# Designing a minibinder for a HEAT repeat protein

The target is a HEAT repeat domain-containing protein from Candidatus Micrarchaeota.

Target sequence: MSSAIGLKKDKLTAELKDADKRIKLARKGDYIALLKFIDNNSVSPEDKYSSILELLKITNSRQVGFRGLEYLISCINSKYSEEERMDRMRTMLKEIISQQLNSPMVRKAALAELETIG

Starting binder sequence: SITAEDVLESMSEEERAQVEAAAEILAKYWLAEDEEEYEEYYGVEYDEEEEDEALDVILSFRKQGKIPPMQAVAIIDLAKAEILA

Co-folded model of the target and the binder:
């Protein structure tokens, strides 16, 4: 199996593993960046909320997704009256659940939270 | 306002054991990020049902109101720190 075809396969396999490694490293960096973003007092709570909501629609990272979801829930709980929370929470959770590119685990957590609200 | 340690200390010994065991499982899977890395680091087969069941435990305690929203991640992060130490 030392044909030119075999060598092309070996090179392609190495390139795919390298690309996969870069994706995994980016996911770790995304989580650290999220933590720093949440702690950045120069960013308004409104900007944090909207940015993290958009991130959760596309992130396939379980850590980023779960941490971001808990942050959004906390924001709604701290900002709104008990009566207003339910509608805003349902809207936010349904938005996350309806996505197809984000993590299935994030959608599961969002669904569980939505079911808790009733 | 309340820390992950405070939440864990407020639980019964049985509840805390369940939560810490689930958090350890989630931390292992989440630190690895994929099946190949998990199996390499821990020497055991990747089990999607194990991860899913561990998440169910955490979500159950969230549903009961025994874990505040921000504290589920913090509890898992404590388990990550234990693994990395």
């Amino acid at each position: 199996m030392s044909s030119a075809i075999g060598l092309k396969k070996d090179k392609l396999t190495a390139e795919l593993k390298d690309a996969d490694k870069r994706i995994k490293l980016a996911r770790k960096g995304d989580y650290i960046a999220l933590l720093k973003f949440i702690d950045n007092n120069s960013v308004s709570p409104e900007d944090k909320y909207s940015s993290i909501l958009e991130l959760l629609k596309i992130t396939n990272s379980r850590q980023v997704g779960f941490r971001g979801l808990e942050y959004l829930i906390s924001c709604i709980n701290s900002k709104y009256s008990e009566e207003e929370r339910m509608d805003r929470m349902r809207t936010m959770l349904k938005e996350i659940i309806s996505q197809q590119l984000n993590s299935p685990m994030v959608r599961k957590a969002a669904l569980a939270e939505l079911e808790t609200i009733g | 306002s309340i820390t992950a340690e405070d939440v864990l200390e407020s639980m019964s010994e049985e509840e805390r054991a369940q939560v810490e065991a689930a958090a350890e499982i989630l931390a292992k899977y989440w630190l690895a990020e994929d099946e190949e890395e998990y199996e390499e680091y821990y020497g055991v087969e990747y089990d999607e049902e194990e991860e899913d069941e561990a998440l169910d435990v955490i979500l159950s305690f969230r549903k009961q109101g025994k874990i505040p929203p921000m504290q589920a991640v913090a509890i898992i992060d404590l388990a990550k720190a234990e693994i990395l130490a």

All structures and binding outcomes described here are computed predictions rather than experimental measurements.

## Trial 1: E37Q and M70W

Binder Glu37, in helix 3, grazes target Lys28, while loop residue Met70 rests against target Arg67, Glu70 and Ser74. What is the expected outcome of E37Q with M70W?

Probably diminished binding, so the starting sequence remains the working design. Gln37 has no lasting contact, Trp70 adds target Tyr71, and binder Lys80 gains a hydrogen bond to target Tyr31. These added contacts do not explain the decline.

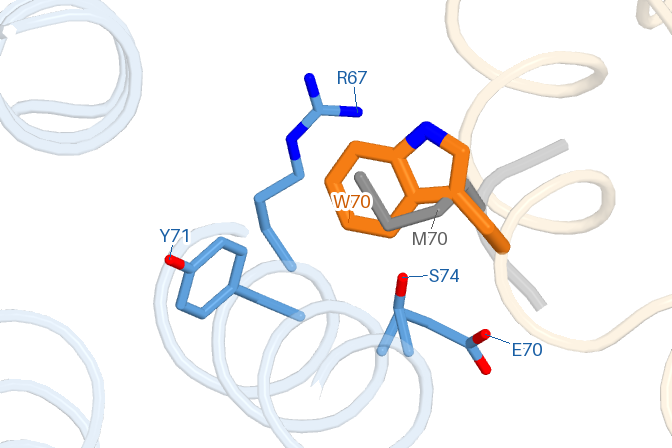
M70W beside target Arg67, Glu70, Tyr71 and Ser74, with the old side chain gray, the new one orange and target residues blue. The close-ups each come from a single predicted structure, whose polar contacts are dashed; some don't hold up in repeat predictions, and the text doesn't count them.

## Trial 2: K63Y and D77F

Binder Lys63, in helix 4, brushes target Thr116, and Asp77, in helix 5, hydrogen-bonds to target Tyr31. What is the verdict on K63Y with D77F?

Unfavorable, with far weaker predicted binding. The binder cannot be placed reliably on the target. Phenylalanine cannot supply aspartate's hydrogen bond, which may contribute, although either replacement could be responsible.

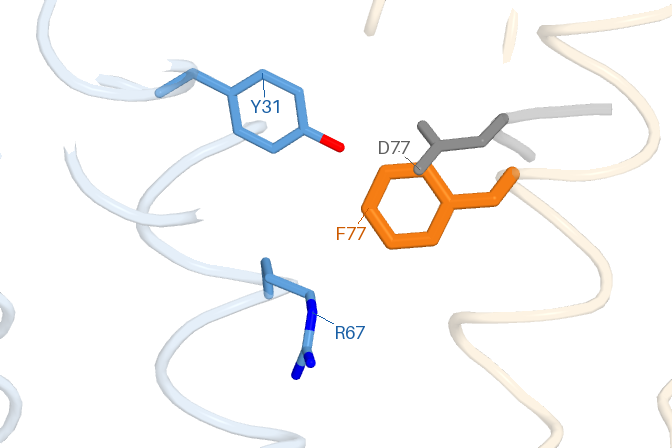
D77F with target Tyr31 and Arg67.

## Trial 3: E33D and V73A

Binder loop residue Glu33 makes a backbone hydrogen bond with target Arg62 and also hydrogen-bonds to target Gln63. Binder Val73, in helix 5, lies against target Phe66, Arg67 and Glu70. Would E33D with V73A strengthen the grip?

Yes, predicted binding strengthens, and both replacements enter the working design. Asp33 only skims target Arg27 and Arg62. Ala73 still touches target Phe66 and Arg67, and both it and binder Ala72 gain backbone hydrogen bonds with target Glu70. The smaller alanine may let helix 5 settle closer, though its effect is not isolated.

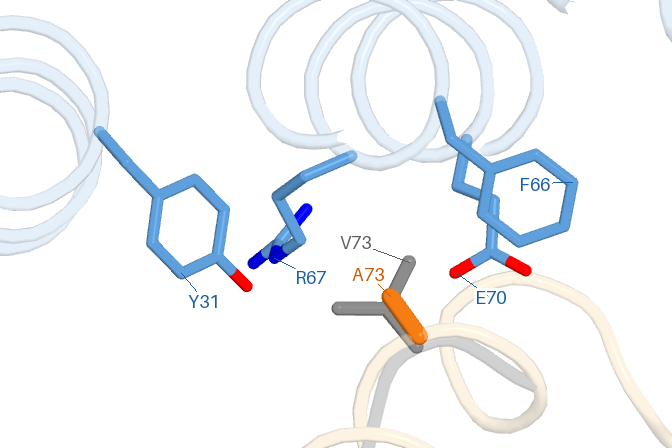
V73A with target Tyr31, Phe66, Arg67 and Glu70.

## Trial 4: M70F and A73E

Binder Met70 now contacts target Arg67, Glu70, Tyr71 and Ser74, while binder Ala73 meets target Phe66, Arg67 and Glu70. Does M70F with A73E hurt binding?

Yes, predicted binding suffers greatly, and no dependable bound arrangement emerges. Glutamate may crowd a tight spot and repel target Glu70, while the rigid phenylalanine may fit less well than flexible methionine.

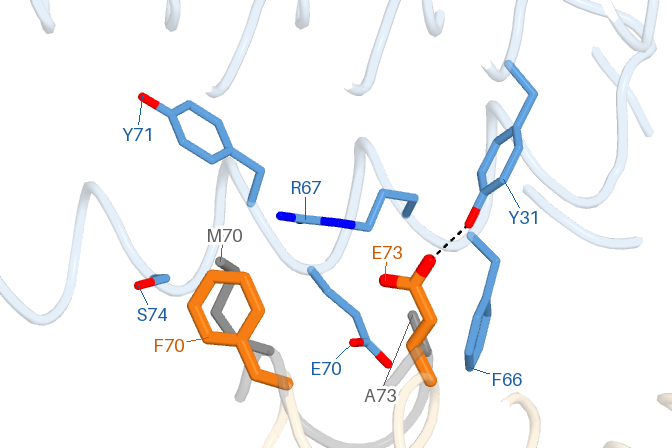
M70F and A73E with target Phe66, Arg67, Glu70, Tyr71 and Ser74.

## Trial 5: M70F and A72L

Binder Met70 lies along the target helix from Arg67 to Ser74. Binder Ala72, in helix 5, touches target Phe66 and has a backbone hydrogen bond with target Glu70. Does M70F with A72L bind better or worse than the working design?

Worse; modelled binding drops. Phe70 merely grazes target Glu70, and Leu72 keeps target Phe66 but loses the hydrogen bond. The added bulk plausibly holds this segment away from the target.

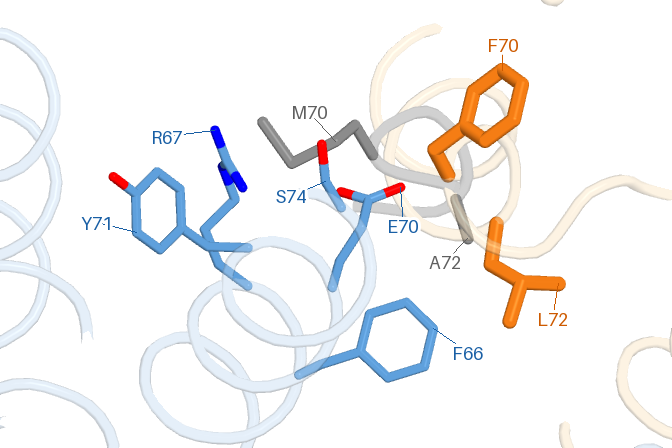
M70F and A72L with target Phe66, Arg67, Glu70, Tyr71 and Ser74.

## Trial 6: L55F and M70L

Binder Leu55, in helix 4, sits against target Phe66, Met105 and Lys108, and binder Met70 against target Arg67, Glu70, Tyr71 and Ser74. What outcome is expected from L55F with M70L?

Probably improved binding, and both are carried forward. Phe55 contacts target Phe66, Met105 and Ala109. Leu70 nestles against target Glu70, Tyr71 and Ser74, adding a backbone hydrogen bond with that glutamate as binder Ala72 loses its own. The ring may fill the hydrophobic patch more fully, while leucine may seat the loop better.

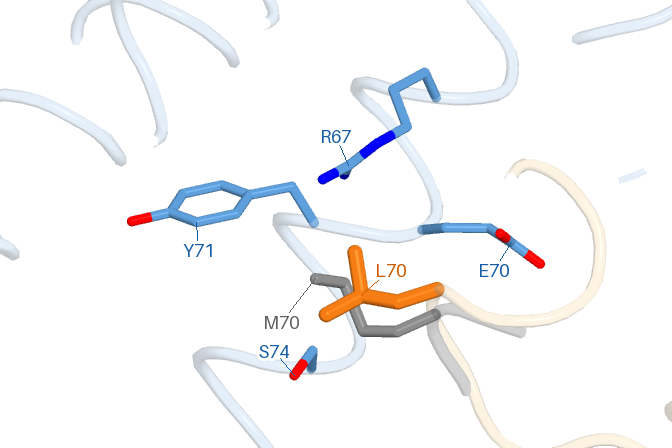
M70L with target Arg67, Glu70, Tyr71 and Ser74.

## Trial 7: F55L and L70I

Binder Phe55 covers target Phe66, Met105 and Ala109, and binder Leu70 meets target Glu70, Tyr71 and Ser74. What is the verdict on F55L with L70I?

Strongly unfavorable for predicted binding. Leu55 reaches only target Met105 and Lys108, Ile70 retains just glancing contacts, and binder Trp30 loses target Met105. Removing the ring probably loosens the hydrophobic cluster, and isoleucine's branch near the backbone may suit the loop poorly.

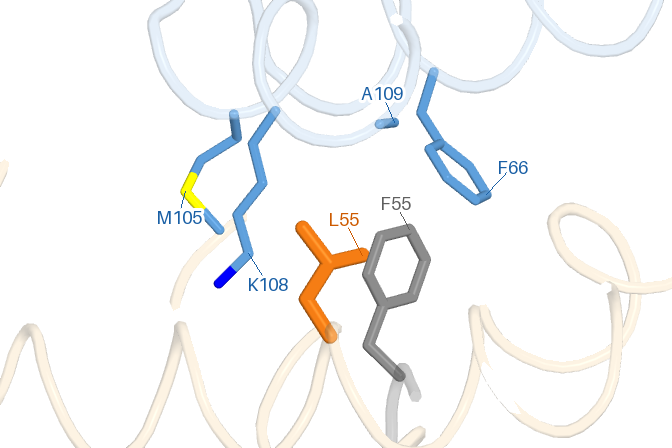
F55L with target Phe66, Met105, Lys108 and Ala109.

## Trial 8: D52Q and A72D

Binder Asp52, in helix 4, forms a salt bridge with target Lys108, and binder Ala72 touches target Phe66. Would D52Q with A72D tighten the grip?

No, the computed grip is far weaker, with no trustworthy placement of the binder. Glutamine lacks the charge for the salt bridge, and aspartate would put a charge against a hydrophobic ring. Either could account for the loss.

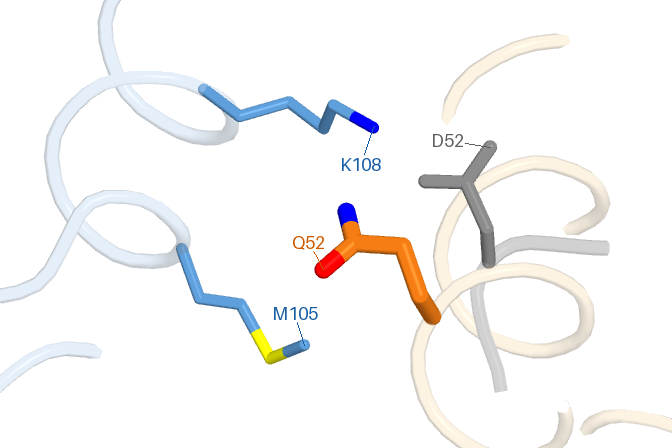
D52Q with target Met105 and Lys108.

## Trial 9: L59I and K80H

Binder Leu59, in helix 4, leans on target Lys108 and Ala109, and Lys80, in helix 5, hydrogen-bonds to target Gln63. Does L59I with K80H harm binding?

Yes, predicted binding falls sharply. Ile59 keeps only target Ala109, and His80 scarcely reaches target Gln63. Altered branching and shorter reach seem to outweigh gains elsewhere, including a salt bridge between binder Lys63 and target Glu115.

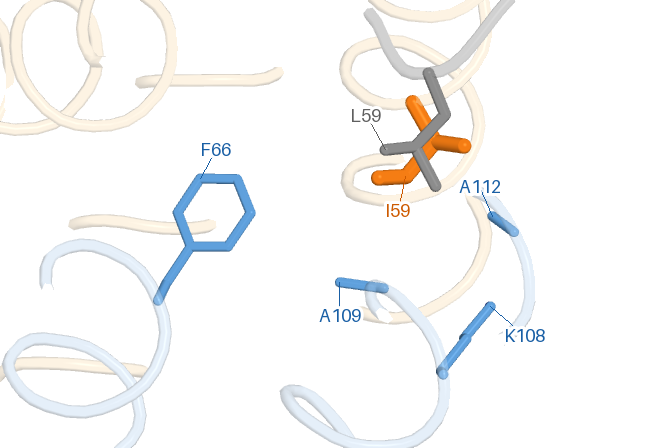
L59I with target Phe66, Lys108, Ala109 and Ala112.

## Trial 10: E51I and A72V

Binder Glu51, in helix 4, forms a salt bridge with target Arg62 and touches target Met105. Binder Ala72 rests on target Phe66. Is binding better or worse with E51I and A72V?

Far worse in the prediction, which leaves the binder's position uncertain. Isoleucine cannot pair with arginine's charge, and valine may be too bulky where alanine fits.

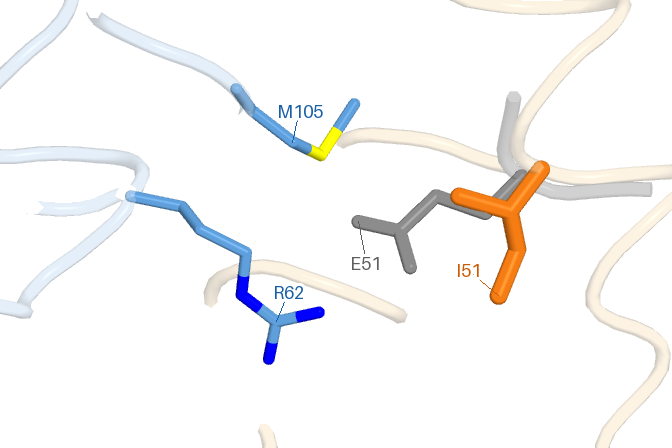
E51I, overlaid on the working design's pose, with target Arg62 and Met105.

## Trial 11: E51D and D77Q

Binder Glu51 contacts target Arg62 and Met105, while binder Asp77 both touches and hydrogen-bonds to target Tyr31. What is the expected effect of E51D with D77Q?

Probably much diminished binding, with a complex too uncertain to read contacts from. Asp51 keeps the charge but may fall short of target Arg62, while the longer, neutral Gln77 may match target Tyr31 poorly.

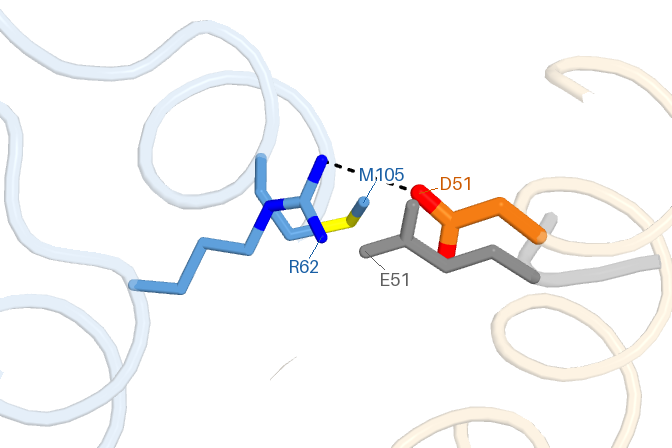
E51D with target Arg62 and Met105.

## Trial 12: Y29F and L59F

Binder Tyr29, in helix 2, has a backbone hydrogen bond with target Arg62, and binder Leu59 contacts target Lys108 and Ala109. How do Y29F and L59F fare together?

Unfavorably, with much weaker modelled binding. Phe29 only brushes target Arg62, Phe59 moves to target Ala112, and binder Leu70 loses its hydrogen bond with target Glu70. A ring at position 59 may disturb the wider fit, though the missing tyrosine hydroxyl could also matter.

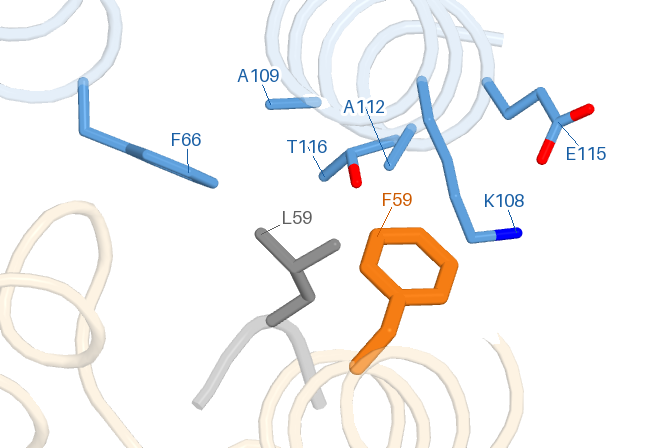
L59F with target Phe66, Lys108, Ala109 and Ala112.

## Trial 13: L59F and A73W

Binder Leu59 rests on target Lys108 and Ala109, and binder Ala73 sits close to target Phe66, Arg67 and Glu70. Would L59F with A73W give a firmer hold?

No, the predicted hold weakens greatly, and no convincing complex forms. Both replacements enlarge side chains that already meet the target, so crowding is a likely cause.

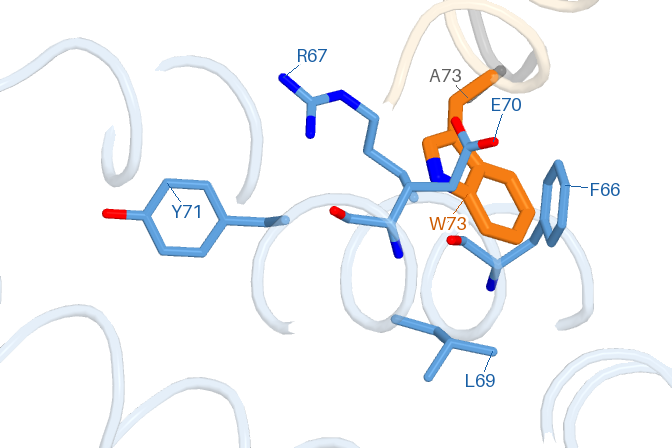
A73W, overlaid on the working design's pose, with target Phe66, Arg67, Leu69, Glu70 and Tyr71.

## Trial 14: P69N and D77T

Binder loop residue Pro69 lies against target Ile73 and Ser74, and binder Asp77 hydrogen-bonds to target Tyr31. Does P69N with D77T cost any binding?

Yes, a great deal is predicted to be lost. Neither new residue keeps a stable contact, and the binder shifts, breaking the salt bridge between its own Arg62 and target Glu70. Proline's rigidity and aspartate's hydrogen bond may both help position the binder.

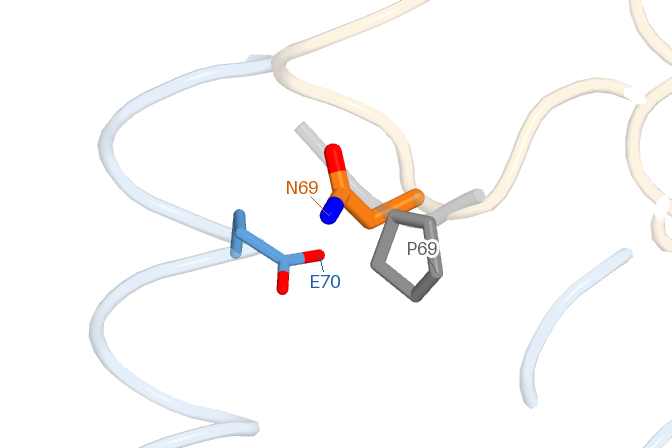
P69N with target Glu70, the earlier binder overlaid on the variant's pose.

## Trial 15: D33E and E50L

Binder Asp33 now has a backbone hydrogen bond with target Arg62, while binder Glu50, in helix 4, makes no persistent target contact. Does D33E with E50L bind better or worse than the working design?

Better; predicted binding improves and both are kept, returning position 33 to its original glutamate. Neither Glu33 nor Leu50 touches the target consistently, so the contacts do not explain the gain.

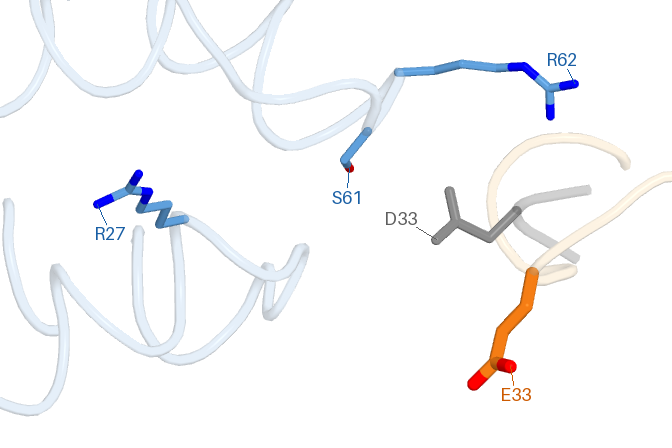
D33E with target Arg27, Ser61 and Arg62.

## Trial 16: L59M and P69G

Binder Leu59 touches target Lys108 and Ala109, and binder Pro69 touches target Ile73. What should be expected of L59M with P69G?

Probably far weaker binding. The binder moves, Met59 turns to target Phe66, Ala112 and Glu113, and Gly69 only grazes target Glu70. Binder Leu70 also loses its backbone hydrogen bond. Glycine may slacken the loop, while methionine may favor a different seating of helix 4.

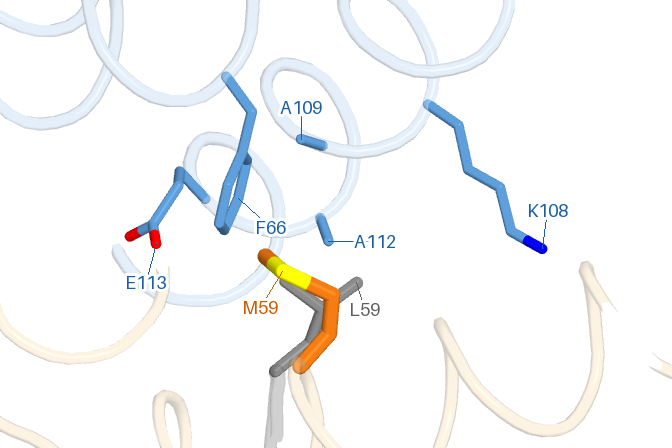
L59M with target Phe66, Lys108, Ala109, Ala112 and Glu113.

## Trial 17: F55H and L59A

Binder Phe55 and Leu59 together cover target Phe66, Met105, Lys108 and Ala109. What is the verdict on F55H with L59A?

Very unfavorable for computed binding, with no well-defined docking. Histidine is more polar than phenylalanine and alanine much smaller than leucine, so the pair probably strips away much of the hydrophobic contact.

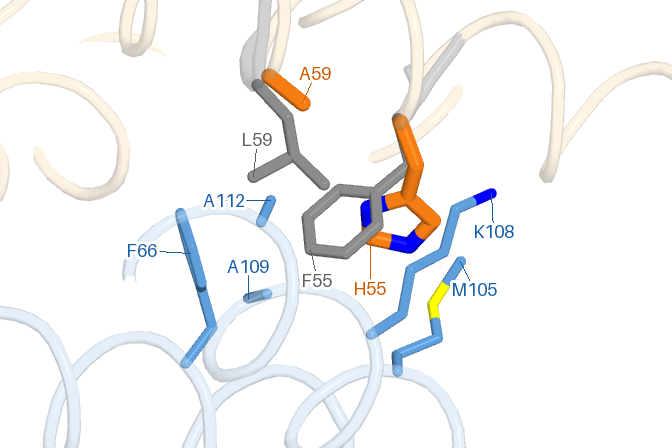
F55H and L59A, overlaid on the working design's pose, with target Phe66, Met105, Lys108 and Ala109.

## Trial 18: F55L and A72I

Binder Phe55 contacts target Phe66, Met105 and Ala109. Binder Ala72 touches target Phe66 and again has its backbone hydrogen bond with target Glu70. Would F55L with A72I strengthen the grip?

No, the predicted grip weakens markedly and the binder shifts. Leu55 touches only target Met105 and Lys108, as in trial 7. Ile72 keeps target Phe66 but loses the hydrogen bond, as leucine does in trial 5. This suggests too little bulk at position 55 and too much at 72.

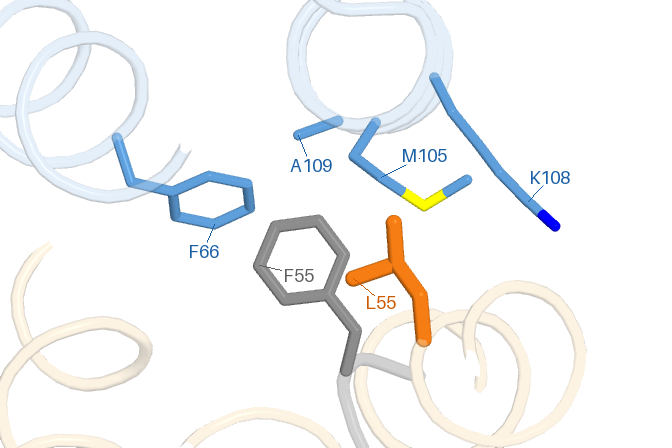
F55L with target Phe66, Met105, Lys108 and Ala109.

## Trial 19: A73Y and D77M

Binder Ala73 touches target Phe66 and Arg67 and has a backbone hydrogen bond with target Glu70. Binder Asp77 hydrogen-bonds to target Tyr31. Does A73Y with D77M hurt binding?

Yes, modelled binding suffers badly. Tyr73 takes over the hydrogen bond to target Tyr31, while Met77 finds no lasting partner. The binder shifts, and target Glu70 loses its polar links to binder residues 62, 70 and 73. The large ring may reach its new partner at the expense of the surrounding fit.

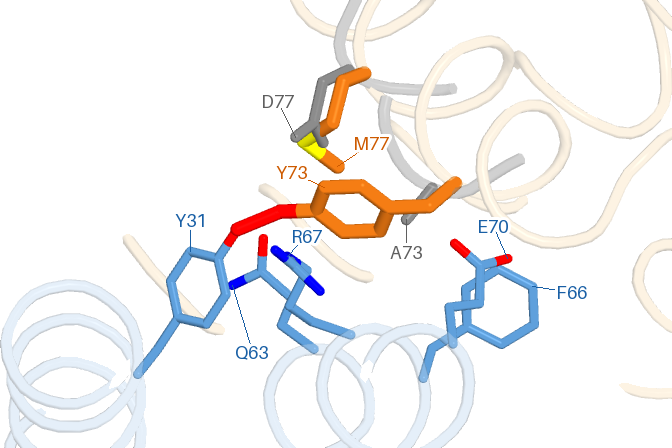
A73Y and D77M with target Tyr31, Gln63, Phe66, Arg67 and Glu70.

## What this target wants from a binder

The best design comes from trial 15 and differs from the start by E50L, L55F, M70L and V73A. Its predicted binding is far better than the starting design's, and its interface is modelled with confidence.

Final binder sequence: SITAEDVLESMSEEERAQVEAAAEILAKYWLAEDEEEYEEYYGVEYDEELEDEAFDVILSFRKQGKIPPLQAAAIIDLAKAEILA

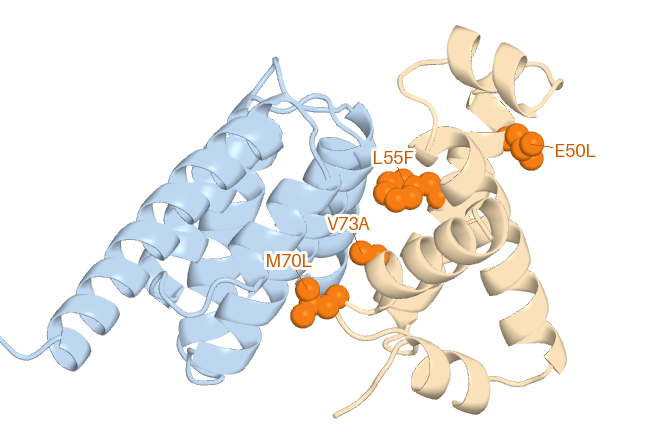
The whole final complex, with the target pale blue, the binder pale orange and side chains that differ from the start as orange spheres.

Because the replacements come in pairs, preferences at single positions are inferences. The predictions favor hydrophobic cover over target Phe66, Met105 and Ala109, supplied collectively by binder Trp30, Phe55, Leu59 and Ile76. Phenylalanine appears to suit position 55, and every variant replacing Leu59 fares far worse.

Near target Glu70, the predictions favor a close backbone approach, with binder Pro69 and Leu70 in the loop and small alanines at 72 and 73. Around this core, they favor keeping the salt bridges from binder Glu51 to target Arg62, from binder Asp52 and Asp56 to target Lys108, and from binder Arg62 to target Glu70 and Glu113. Hydrogen bonds from binder Asp77 and Lys80 to target Tyr31 and Gln63, respectively, add to this polar rim.

In the binder, the predictions argue against bulky or charged residues at 72 and 73, aromatic rings or isoleucine at 70, a more flexible residue at 69, and changes to the charge or reach of the rim's side chains.